# Minibinder variants against avidin/streptavidin

Target, avidin/streptavidin: MTLIADQNGGLSGQYNSAVGNATDFYNLTGRFDTLPPSDAGISVGWVVTYNNEQRNAHSTATWSGQYFNNSSVETILTQWLLTTSSTQADVWESTLVGHDEFTRAEISG

Starting binder: NAWRQVLTIDTMLDHMRAYRDFMRRAVENPGGRYRLSPAERRQLEELMAEFEAIAAKGPRQDRAEVARLYERFVDAMFRILGIIH

Here is the predicted structure of the unmutated complex.
């Protein structure tokens, strides 16, 4: 996953799962707090819709979480929702919930 | 700019727990949004049974065994959703 922060609190980039192949990238967009407390995490959120030039899974995932930098170890601790398209009668079962932790990735060769 | 998921035993089990709930609904709702072939249904039932067996081990959980199941779980889940090929 790539996250690009701008000066106005915008997030952009691309999402892929840890087990997907390199051609299964989806765009992300989000926001972060530009004025966080000095001794707390930076609130952050982003969204991915699983629709790209190749595939449409009719599903949207959101991450809500916090960024931390503890002694040069950078982490993002999140909770996520994954909603898949359903009939209106099935909306109550259309969303999964979980949590993700992210760390900085090395550039792979 | 590059970030990766942290894959510990606990994070992998929590993901599989969420995906198991989806798999259970897909198997139990024939004619629903996800029409499973008999082979796909059998695959999901096997994956869910393997997850329950690993989850029951508690402190005896082996990281490599959990990681192998996790990869199969996510691959099956994402194929059924249409996120991957």
């Amino acid at each position: 996953m790539t996250l690009i922060a701008d000066q106005n609190g915008g997030l952009s980039g691309q999402y892929n799962s840890a087990v997907g192949n390199a051609t299964d990238f989806y765009n992300l967009t989000g926001r972060f707090d530009t004025l966080p407390p000095s001794d707390a995490g930076i609130s952050v959120g982003w969204v991915v819709t699983y629709n790209n030039e190749q595939r449409n899974a009719h599903s949207t995932a959101t991450w809500s979480g916090q960024y931390f930098n503890n002694s040069s170890v950078e982490t993002i601790l999140t909770q996520w929702l994954l909603t898949t398209s359903s009939t209106q009668a099935d909306v109550w079962e259309s969303t999964l919930v979980g949590h993700d932790e992210f760390t900085r990735a090395e550039i792979s060769g | 700019n590059a970030w990766r998921q942290v894959l510990t035993i606990d994070t992998m089990l929590d993901h599989m727990r969420a995906y198991r709930d989806f798999m259970r609904r897909a198997v139990e709702n024939p004619g629903g949004r996800y029409r499973l072939s008999p082979a796909e249904r059998r695959q999901l039932e096997e994956l869910m049974a393997e997850f329950e067996a690993i989850a029951a081990k508690g402190p005896r959980q082996d990281r490599a065994e959990v990681a192998r199941l996790y990869e199969r779980f996510v691959d099956a889940m994402f194929r059924i959703l249409g996120i991957i090929h």

All structures and outcomes described here are computed predictions, not laboratory measurements.

## 1. W3F and I83V

In the binder's strand, W3 lies against a broad target patch including Y67, I76 and F102, while I83, in its tail, touches target Y26 and Y50. The design ranks better and becomes the parent. F3 keeps the core of the patch and V83 shifts to target T84. The reduced contacts do not explain the gain, and neither mutation is isolated.

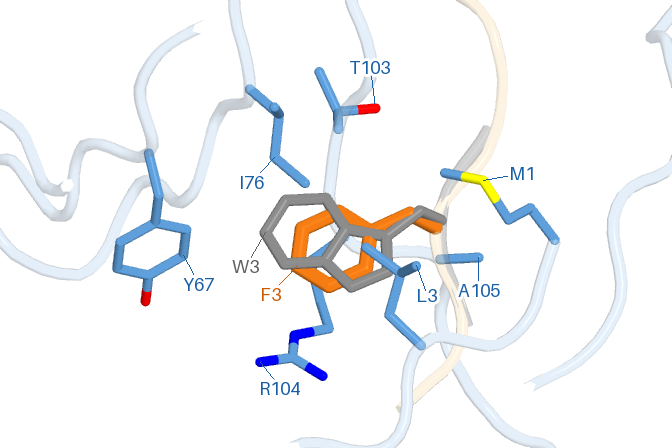
W3F, with the old side chain gray, the new one orange and target residues, including Y67 and I76, blue. These views use one predicted model apiece and draw its polar contacts as dashes; a bond that most other predictions lack is treated as absent in the text.

## 2. F3M, V6A and R33L

F3 touches target Y67, loop residue V6 covers target E101 to T103, and R33, in another loop, hydrogen-bonds to target T84 and S85. Predicted affinity falls sharply. M3 loses Y67, A6 reaches only E101, and L33 forms neither bond, so both packing and polar losses may contribute.

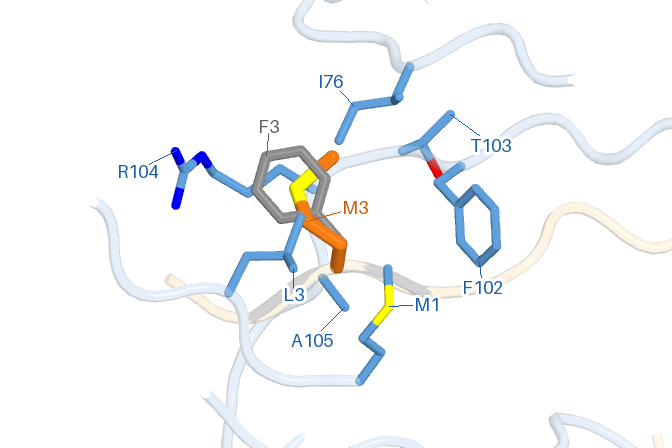
F3M beside target I76, F102 and R104.

## 3. V6M and R25L

V6 rests on target E101 to T103, and R25, in helix 1, bonds to the backbone of target E93. The ranking is essentially unchanged, and the parent stays. M6 preserves valine's contacts, while L25 lies against target W92 and E93, perhaps offsetting the lost bond.

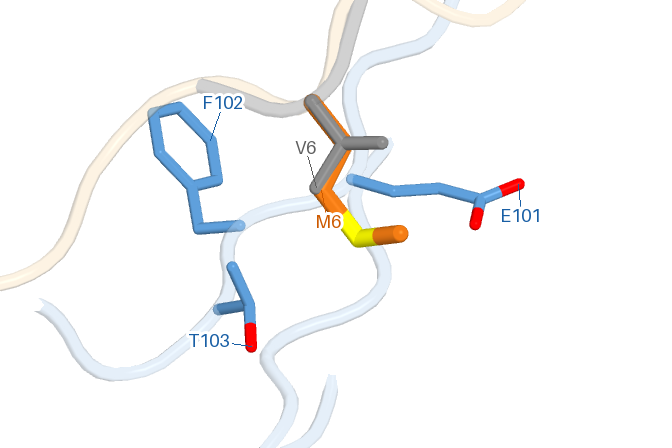
V6M beside target E101, F102 and T103.

## 4. R33Y and E71W

R33 bonds to target T84 and S85, whereas E71, in helix 3, only grazes target V19. This design ranks worse. W71 gains contact with target A18 and V19, but Y33 loses both bonds, and binder Q5 and L7 leave target A18. These losses plausibly outweigh the added packing.

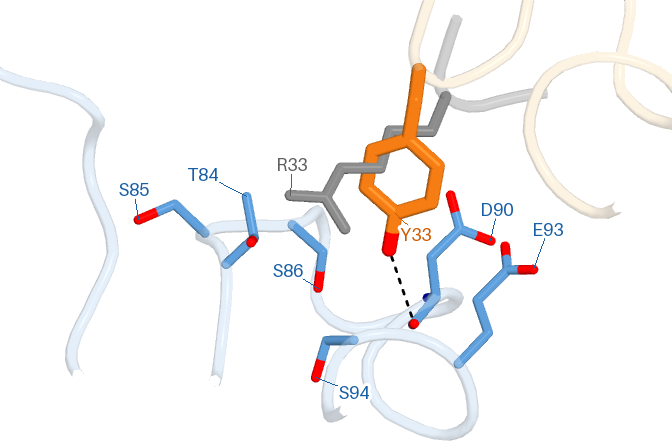
R33Y near target T84, S85 and S86.

## 5. D14H and I84M

D14, in helix 1, hydrogen-bonds to target H99, and tail residue I84 sits against target Y50, R55 and A57. A much weaker binder is expected. H14 hardly reaches H99, and M84 trades R55 and A57 for target Y26. Helix 1 also loses contact with target L96 and V97, so either site could be responsible.

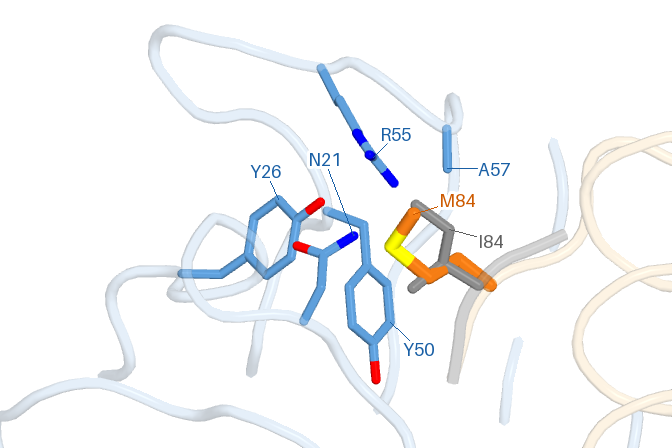
I84M among target Y26, Y50, R55 and A57.

## 6. N1S, F3W and F78E

Strand residue N1 bonds to target L3 and R104, F3 occupies the patch around target I76, and F78, in helix 3, touches target R55. Predicted affinity rises, and all three mutations carry forward. S1 keeps the same bonds, W3 regains its wider footprint, and E78 forms a salt bridge with R55 despite the nearby negative charge of target D24. The larger ring and the charge pair are likely contributors, though their effects cannot be separated.

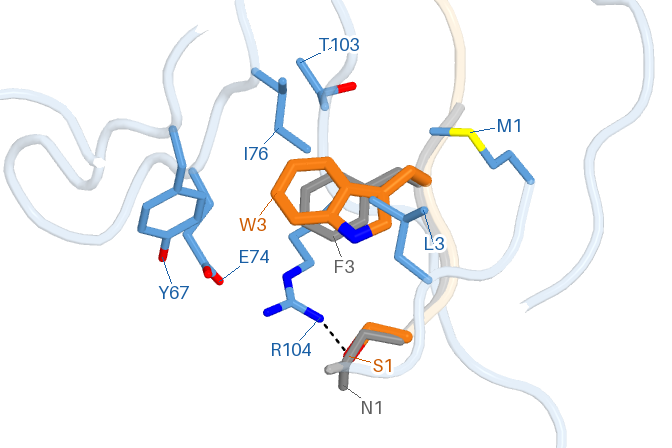
F3W and N1S with target L3, Y67, I76 and R104.

## 7. S1Y, G82A and H85V

S1 bonds to target R104, and tail residue G82 skims target A57. Terminal H85 contacts target W63 and W80 and bonds to target Y15, S17, Y50 and D100. The design ranks far worse. Y1 loses R104, A82 remains peripheral, and V85 makes only faint contacts. Loss of the terminal anchor is a plausible cause, although the other mutations may add to it.

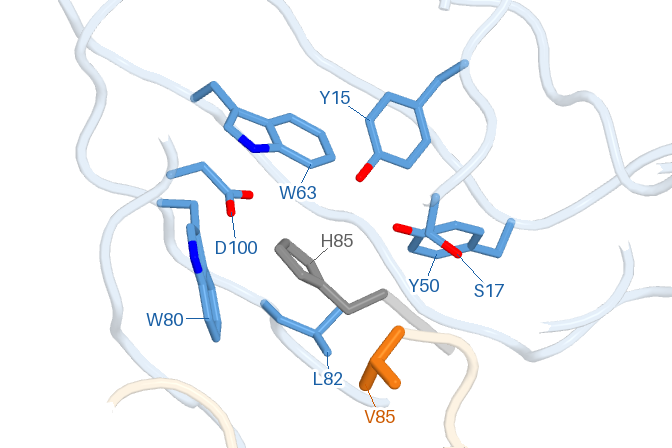
H85V among target Y15, Y50, W63 and W80.

## 8. Q5R and L81F

Strand residue Q5 hydrogen-bonds to target D100, while L81, in helix 3, has no persistent target contact. The result is expected to be a stronger binder and becomes the parent. R5 forms a salt bridge with D100 and bonds to target Y15, while F81 stays off the interface. The charge pair is the likelier explanation, but an indirect effect of F81 remains possible.

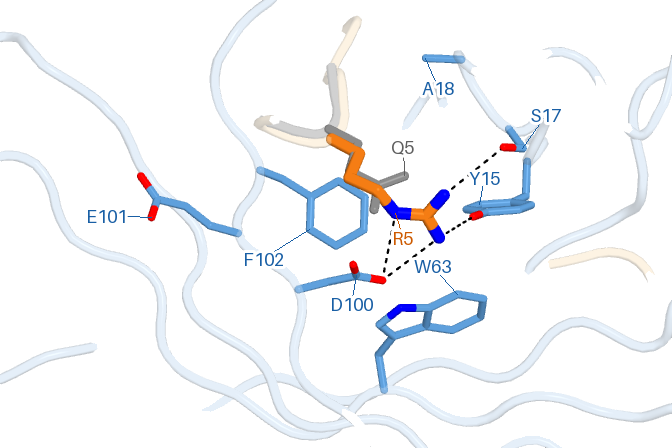
Q5R near target Y15, D100 and F102.

## 9. R33Y and E78H

R33 holds target T84, S85, S86 and D90, and E78 pairs with target R55. Predicted affinity falls. Y33 makes no lasting contact, and H78 replaces the salt bridge with a hydrogen bond, probably weakening both sites.

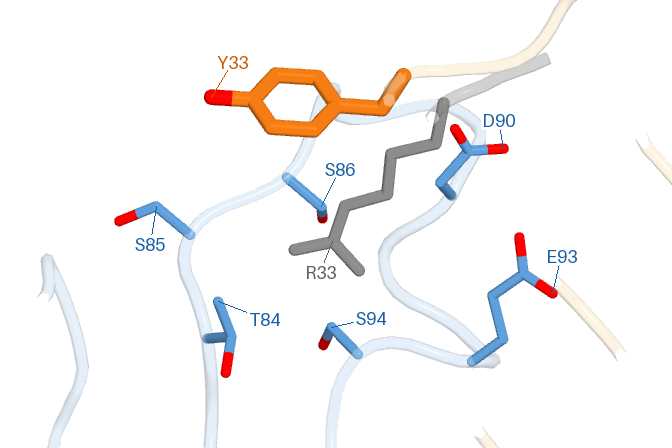
R33Y near target T84, S86 and D90.

## 10. R5E, Y70F and E78K

R5 and E78 pair with target D100 and R55, respectively, and Y70, in helix 3, leans on target V19. The variant ranks far below the parent. E5 and K78 now face like charges, and F70 largely withdraws from V19. Repulsion probably dominates, despite a new salt bridge between K78 and target D24.

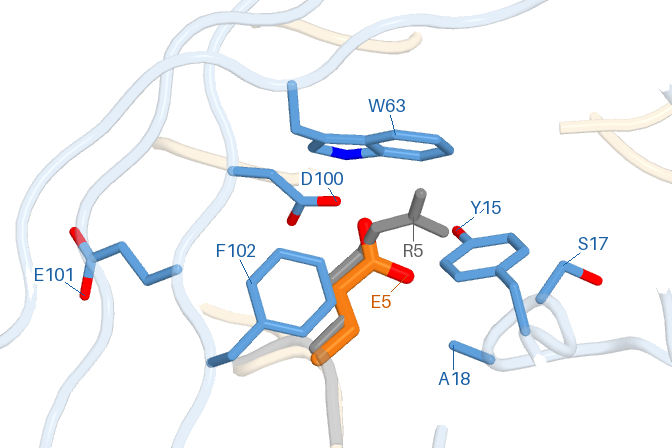
R5E near target Y15, D100 and F102.

## 11. R5K and D75A

R5 engages target Y15, D100 and F102, whereas D75, in helix 3, has no stable target partner. Predicted affinity holds about level, and the parent is retained. K5 reproduces arginine's contacts and A75 stays uninvolved, suggesting that either positive side chain suits position 5.

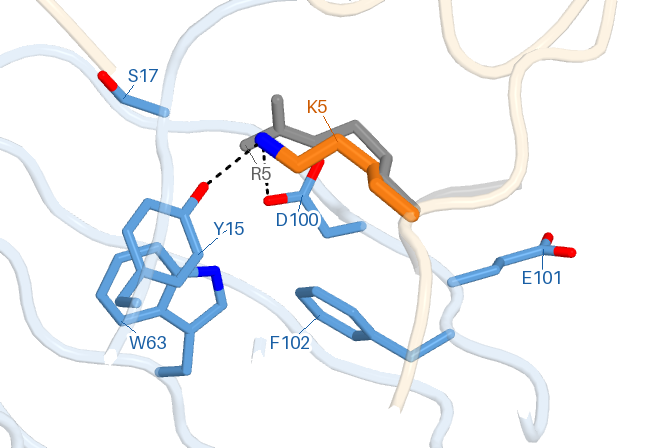
R5K near target Y15, D100 and F102.

## 12. W3D and G82Y

W3 spans the target patch around Y67, I76 and F102, while G82 scarcely meets target A57. Predicted affinity drops steeply. D3 touches only target M1, binder S1 loses its backbone bond to target L3, and Y82 adds no contact. A small charged residue probably leaves the hydrophobic patch uncovered and loosens the strand.

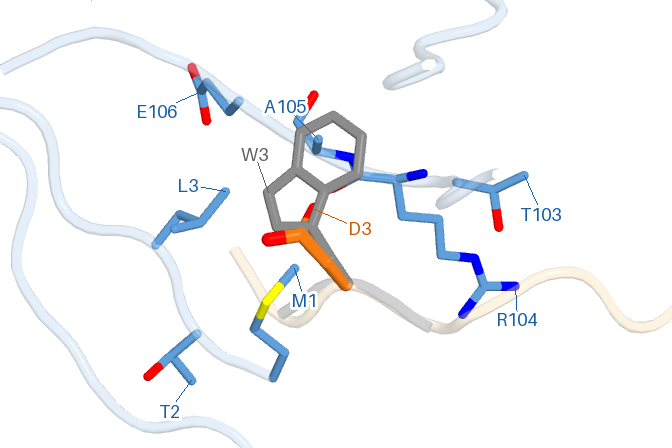
W3D beside target M1, L3, T103 and R104.

## 13. R25Y and R33S

R25 bonds to target E93, and R33 to target T84 and S85. The design ranks about level with the parent and is not kept. Y25 and S33 both hydrogen-bond to target D90, and S33 also bonds to target T87. This alternative network may compensate for the arginines.

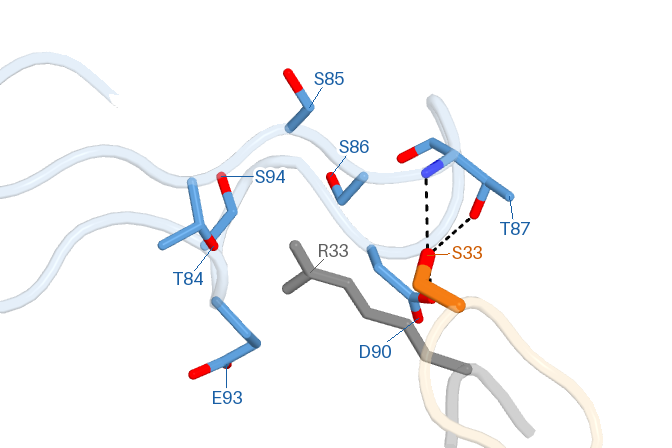
R33S near target S86, T87 and D90.

## 14. T11N and E71V

T11, in helix 1, lightly brushes target H99, as E71 does target V19. The design is expected to bind more weakly. N11 just reaches target E101 and V71 remains marginal, so the contacts offer no clear explanation.

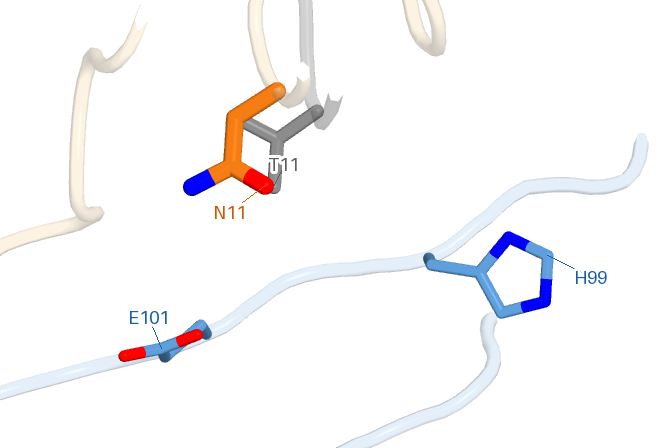
T11N near target H99 and E101.

## 15. R33H and H85E

R33 bonds to target T84 and S85, and H85 nestles against target W63, W80 and L82. This pair ranks much worse. H33 only grazes target D90, and E85 keeps its backbone bonds but loses the side-chain packing. A carboxylate likely suits this aromatic pocket poorly, though the losses at position 33 may matter too.

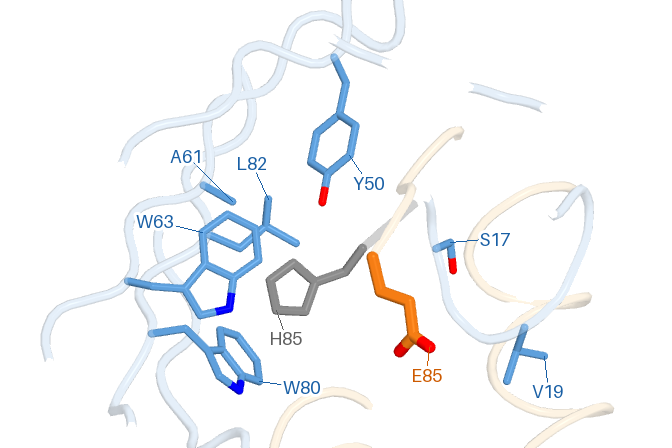
H85E among target Y50, W63, W80 and L82.

## 16. T11V and F22P

In helix 1, T11 sits at the edge of target H99 and F22 rests on target L96. Predicted affinity changes little, leaving the parent in place. P22 mostly loses L96, but V11 meets target E101 and binder R25 gains a salt bridge with target E93. These gains may balance the loss and proline's usual cost in a helix.

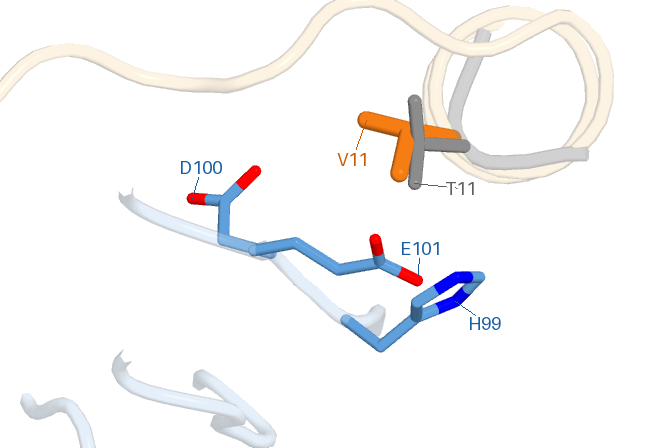
T11V near target H99, D100 and E101.

## Final design and target preferences

Design 8 is the best overall and ranks far better than the start. It carries N1S, Q5R, F78E, L81F and I83V, with W3 restored.

Final binder: SAWRRVLTIDTMLDHMRAYRDFMRRAVENPGGRYRLSPAERRQLEELMAEFEAIAAKGPRQDRAEVARLYERFVDAMERIFGVIH

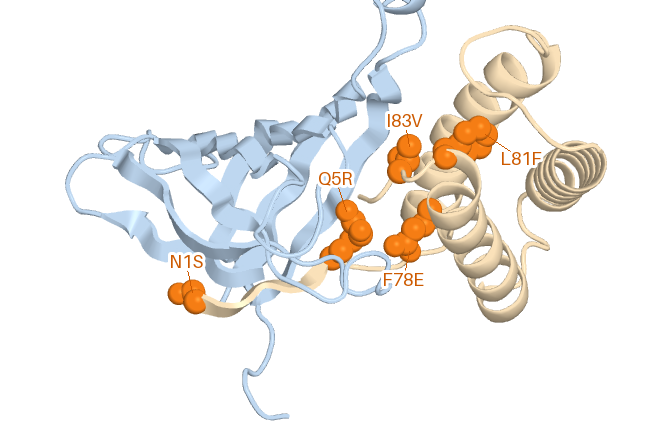
The final complex, with the target pale blue, the binder pale orange and side chains that differ from the start as orange spheres.

The predictions favor a binder whose first six residues pair through their backbone with the target's terminal segments. This stretch appears to need an aromatic residue at position 3, arginine or lysine at 5 facing target D100, and a hydrophobic residue such as valine or methionine at 6. Elsewhere, they favor aspartate at 14 for target H99, a residue at 33 that can hydrogen-bond around target T84 to D90, glutamate at 78 for target R55, isoleucine at 84, and histidine at 85 in the aromatic pocket. Positions 11 and 71 offer no clear gain, while 22, 25 and 75 tolerate the substitutions tried.

The predictions disfavor like charges opposite target D100 and R55, acidic residues at binder positions 3 and 85, and replacements that remove the hydrogen bonds at 14 or 33 without supplying others. Because every design combines mutations, these preferences for individual positions remain inferences.